# Fitting a nanobody to acylphosphatase

The site considered here on acylphosphatase poses a mixed chemical problem. A loop presents an aromatic ring beside polar backbone groups, and the adjoining helix carries both positive and negative charges. A binder must cover the nonpolar surface while providing partners for any polar groups it buries. All structures and binding effects described here come from computation, and none is an experimental result.

Target sequence: MSDDERATSDDGRVRAHVHVTGRVQGVFYRASTRDAARERGVDGWVRNLDDGRVEAVFEGPGDAVEAMVEWCETGSPAASVEGVDVASEAPEGITGFEIRR

Starting nanobody: QVQLQESGGGLVQAGGSLRLSCAASGRTSSILEMGWFRQAPGKEREFVAAVLWSDGQTYNADSVKGRFTISRDNAKNTVSLQMNSLKPEDTAVYYCAAEAREYVSGLIDDYWGQGTQVTVSS

Residues are numbered sequentially along each chain, without an antibody numbering scheme. Each step makes one mutation in the nanobody and compares it with the parent sequence, the best design up to that point.

## Step 1: D110→E

D110, in the binder's CDR3, forms a salt bridge with target R30. Glutamate keeps the charge and adds a methylene group.

The mutant is a poorer predicted binder and is set aside. E110 lies against target A31 and hydrogen-bonds to its backbone, but the salt bridge is gone. The extra length probably carries the carboxylate out of position.

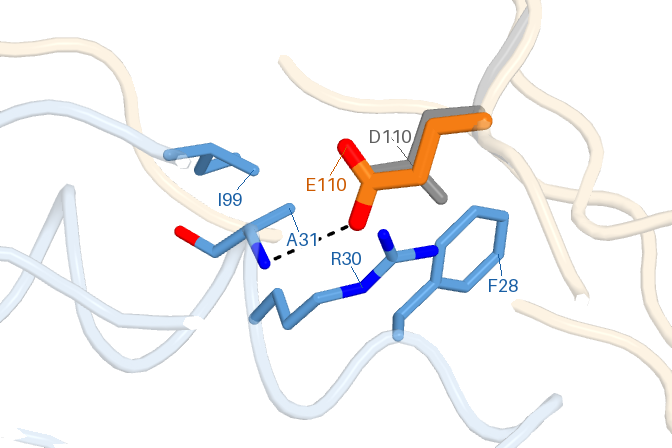
D110→E near target F28, R30, A31 and I99, with the old side chain in gray, the new one in orange and target residues in blue. Throughout, dashed lines are the polar contacts of just the one model drawn; only those that persist from model to model count as bonds in the text.

## Step 2: G35→I

Binder G35, in CDR1, only grazes target F28. Isoleucine introduces a branched hydrocarbon where there was no side chain.

The calculation strongly disfavors this mutation, and glycine stays. No reliable bound arrangement emerges, so there are no new contacts to interpret. One possibility is that the ring of F28 needs the space glycine leaves.

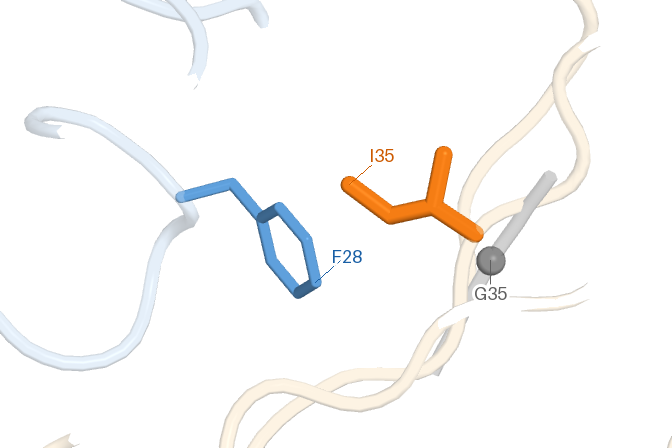
G35→I beside target F28.

## Step 3: D110→K

Lysine reverses the charge of binder D110, the salt-bridge partner of target R30.

The result is far inferior by the score and is dropped. The model cannot place this nanobody with confidence. A long, positive side chain near an arginine plausibly brings both crowding and repulsion.

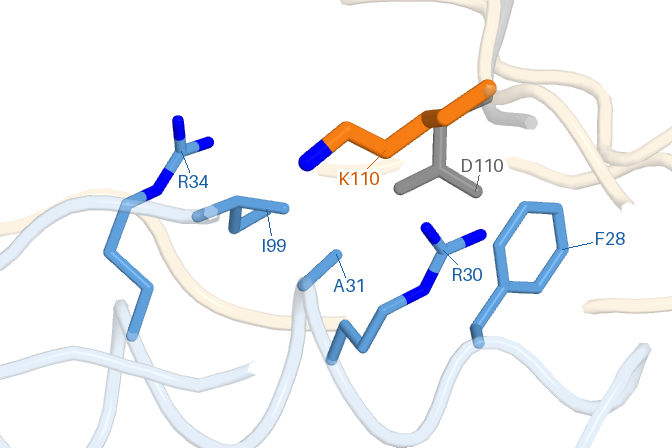
D110→K with target F28, R30, A31, R34 and I99.

## Step 4: A98→Y

Binder A98, in CDR3, makes only glancing contact with target F28. Tyrosine replaces its methyl group with a large aromatic side chain.

This variant is expected to be a much weaker binder, so alanine remains. Its placement on the target is uncertain, leaving the cause open. The ring may simply be too bulky for the base of CDR3.

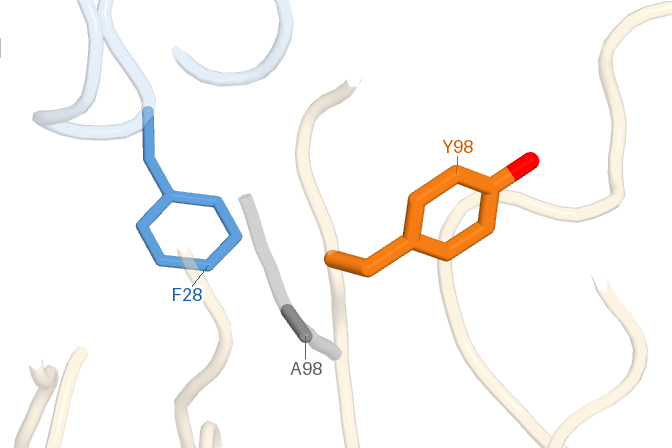
A98→Y near target F28.

## Step 5: E99→V

Binder E99, in CDR3, hydrogen-bonds to the backbone of target G26, V27 and F28, rests against G26 and F28, and forms a salt bridge with R30. Valine is shorter and nonpolar.

The modelled interaction gets weaker, and the parent sequence stands. V99 still touches G26 and F28 but makes none of the polar contacts, and binder E33 also loses its hydrogen bond to the F28 backbone. Covering this loop apparently does not compensate for leaving its polar groups without partners.

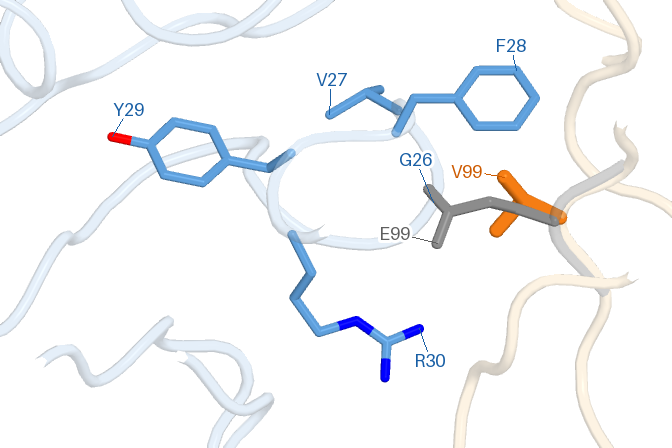
E99→V with target G26, V27, F28, Y29 and R30.

## Step 6: D110→Y

Tyrosine puts a neutral aromatic side chain in place of binder D110, which pairs with target R30.

The mutant is a far poorer predicted binder and is discarded. Y110 contacts target F28, R30, A31 and I99 and hydrogen-bonds to the backbone of R30 and A31. However, the salt bridge disappears, and binder R45 no longer sits snugly against target D35. The ring probably gains its contacts at the expense of the wider fit.

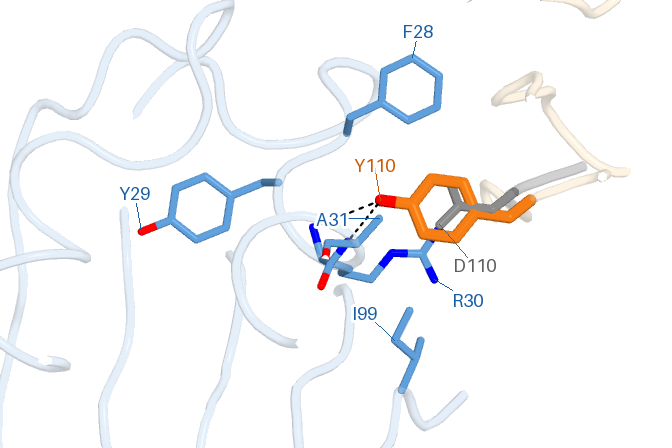
D110→Y among target F28, Y29, R30, A31 and I99.

## Step 7: E99→Q

Glutamine nearly matches the shape of binder E99 but lacks its charge. The glutamate engages both target R30 and the backbone from G26 to F28.

The mutation is heavily disfavored by the calculation, and E99 is retained. Q99 keeps the contact with G26 and F28 and the hydrogen bond to F28, but loses the other polar links. Together with valine, this suggests that the carboxylate itself matters, since it can accept hydrogen bonds from backbone NH groups while pairing with arginine. The contacts do not explain why glutamine fares worse than valine.

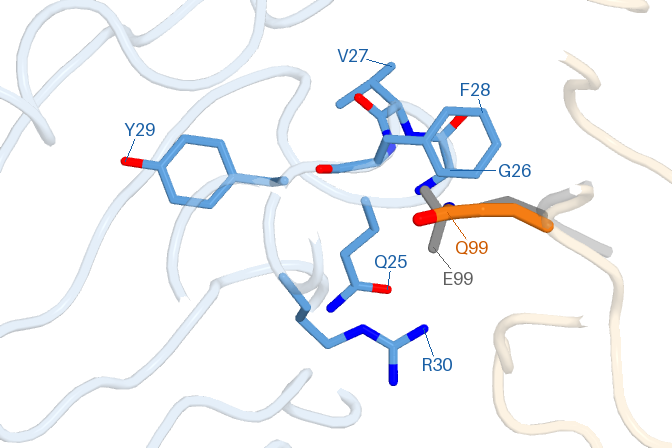
E99→Q beside target Q25, G26, V27, F28, Y29 and R30.

## Step 8: L107→R

Binder L107, in CDR3, just brushes target D50. Arginine offers a longer side chain with a positive tip.

The variant is superior by the score and becomes the parent sequence. R107 forms a salt bridge with D50. A polar side chain may suit this spot better than leucine, although one comparison cannot establish that the charge is responsible.

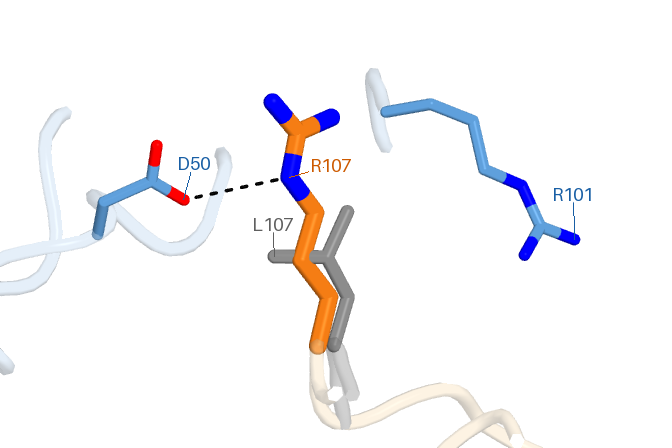
L107→R near target D50 and R101.

## Step 9: E33→I

Binder E33, in CDR1, lies against target V27 and F28 and hydrogen-bonds to the F28 backbone. Isoleucine trades its acid for a nonpolar branch.

This design is expected to be a stronger binder, and the parent sequence now carries both I33 and R107. I33 covers G26 as well as V27 and F28. Its predecessor's hydrogen bond is lost, as is the one from binder E99 to V27. The likely gain is a better nonpolar fit, perhaps helped by no longer burying another acid close to E99.

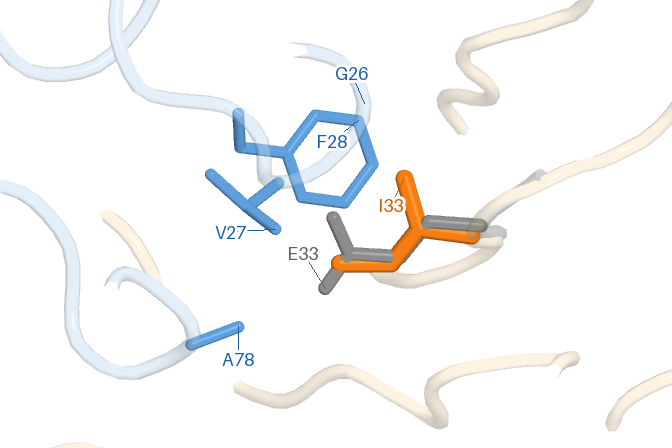
E33→I with target G26, V27, F28 and A78.

## Step 10: A50→P

Binder A50, in CDR2, sits against target F28. Proline adds a small ring and restricts the backbone.

The calculation disfavors the mutation, so A50 stays. P50 still contacts F28, and binder E99 regains its hydrogen bond to the V27 backbone. The contacts do not account for the decline, which may reflect strain within the nanobody.

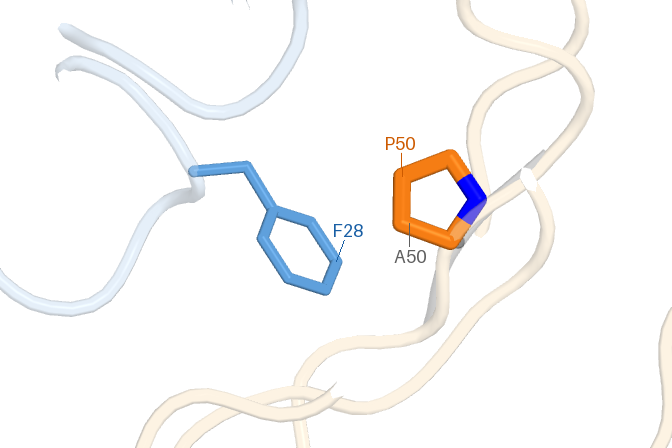
A50→P beside target F28.

## Step 11: D55→E

Binder D55, in CDR2, has no persistent contact with the target. Glutamate extends its reach.

Predicted binding is essentially unchanged, and the mutation is not adopted. E55 forms a salt bridge with target R23, which binder L52 now touches too. An ion pair at the edge of an interface may gain little over the interactions both groups already have with water.

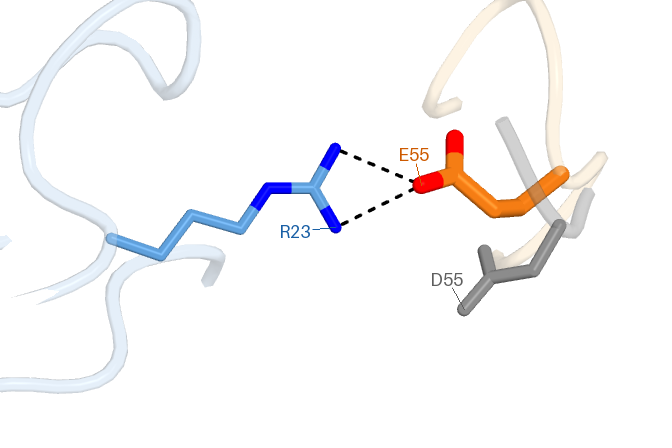
D55→E near target R23.

## Step 12: R107→F

In the current parent sequence, binder R107 only skims target D50 and R101, and its earlier salt bridge is no longer evident. Phenylalanine replaces the charge with an aromatic ring.

The two designs are about level by the score, and arginine is kept. F107 rests against R101, while binder Y59 gains a hydrogen bond to target R23. A positive charge at position 107 therefore seems dispensable in this background.

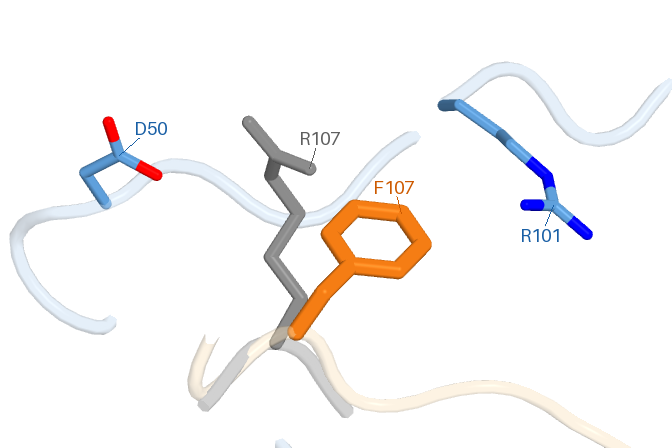
R107→F with target D50 and R101.

## Step 13: Q57→E

Binder Q57, in CDR2, makes no lasting contact with the target. Glutamate adds a negative charge with little change in shape.

The calculation shows no real preference, leaving the parent sequence as it is. E57 also finds no steady partner, so its charge probably has little influence on the interface.

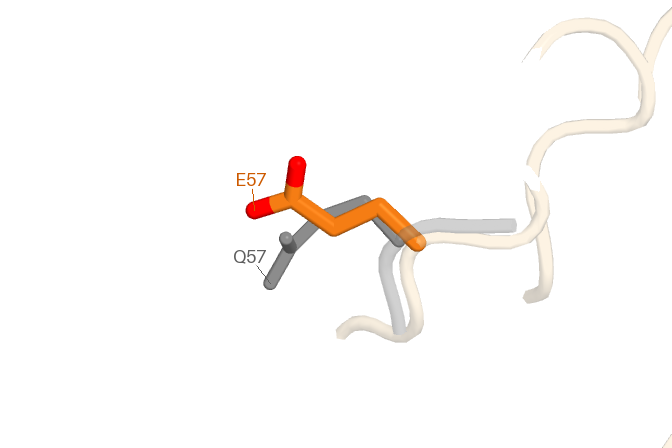
Q57→E, with no target residue close enough to be drawn.

## Step 14: D110→W

Binder D110 now makes only marginal contact with target R30 and I99. Tryptophan brings a much larger, mostly nonpolar side chain.

The modelled interaction gets much weaker, and aspartate remains. W110 leans on target I99, but binder F37 loses contact with target A31. Since the parent's salt bridge has already faded, bulk is a likely cause, consistent with the decline seen for every larger residue tried here.

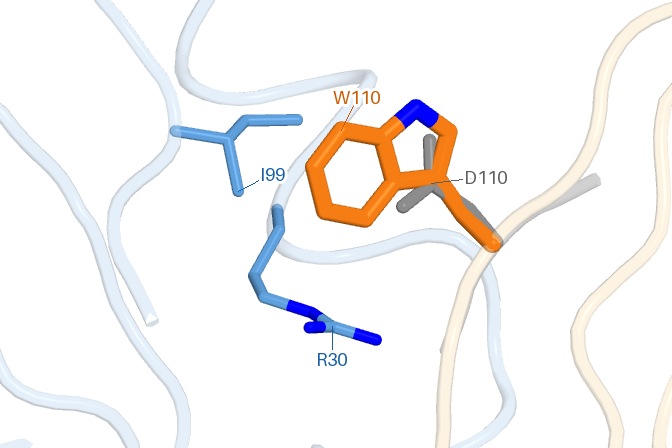
D110→W near target R30 and I99.

## Step 15: G35→I

Isoleucine again replaces binder G35, which lightly touches target F28, this time in a parent sequence containing I33 and R107.

The variant is far inferior by the score and is not carried forward. I35 and binder D110 both contact F28, and binder E99 recovers its hydrogen bond to V27. Meanwhile, binder I33, F37 and E44 lose their close contacts with target G26, A31 and R38, respectively. These scattered losses suggest that the added bulk shifts the whole nanobody.

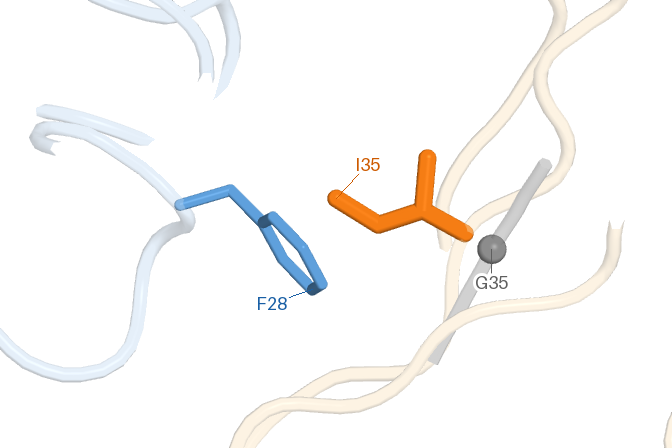
G35→I next to target F28.

## Step 16: R107→V

Valine puts a short, nonpolar side chain in place of binder R107, which lies at the fringe of target D50 and R101.

The mutant is neither a better nor a poorer predicted binder to any clear degree, so R107 stays. V107 has no stable target contact, and binder I108 loses touch with G26. Position 107 appears tolerant, and the contacts do not fully explain arginine's earlier advantage over leucine.

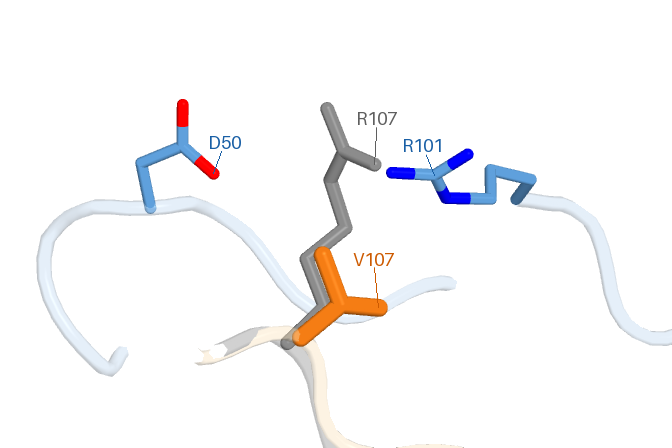
R107→V with target D50 and R101.

## Step 17: I108→V

Binder I108, in CDR3, lies against target Q25 and G26, and its backbone hydrogen-bonds to R30. Valine is shorter by one carbon.

Expected binding stays about the same, and isoleucine is retained. V108 gives up those contacts, and its backbone hydrogen-bonds to target N48 instead. This stretch of CDR3 can apparently settle in more than one way.

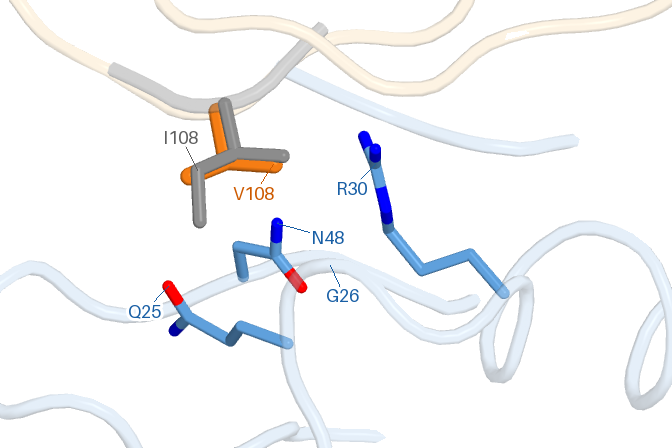
I108→V among target Q25, G26, R30 and N48.

## The resulting design

The best design combines E33→I and L107→R. It is a far better predicted binder than the starting nanobody, and its interface is modelled with confidence.

Final sequence: QVQLQESGGGLVQAGGSLRLSCAASGRTSSILIMGWFRQAPGKEREFVAAVLWSDGQTYNADSVKGRFTISRDNAKNTVSLQMNSLKPEDTAVYYCAAEAREYVSGRIDDYWGQGTQVTVSS

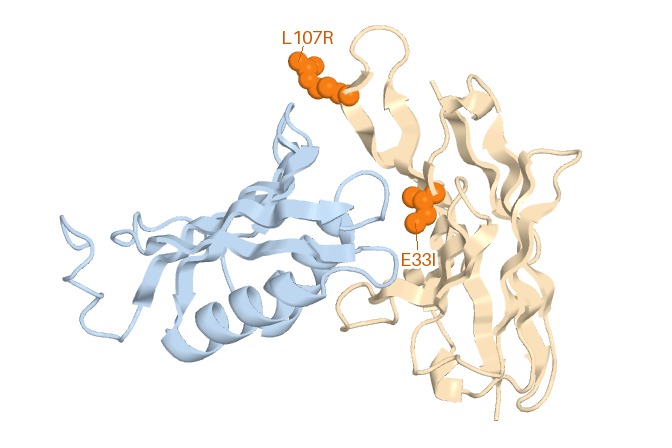
The whole final complex, with the target in pale blue, the binder in pale orange and the side chains that differ from the start as orange spheres.

## What this target wants from a binder

The modelled interface centers on target G26 to R30, with F28 surrounded by binder I33, F37, A50, A97 and E99. The predictions favor glutamate at binder position 99, where it meets the loop backbone and R30, and nonpolar isoleucine at position 33. They also favor keeping G35, A50 and A98 small and leaving the short aspartate at 110.

Further out, binder L32 touches target G26, F47 and Y59 meet P77, W112 meets A31, E44 lies against R38, and R45 pairs with D35. These positions were not varied, so their preferences remain unknown. Binder positions 55, 57, 107 and 108 accommodate the later substitutions with little predicted effect, although arginine is favored over the original leucine at 107.

The calculations argue against neutralizing binder E99, placing proline at 50, or adding bulk at 35, 98 or 110. They favor preserving the fit around target F28 over collecting extra contacts that disturb it.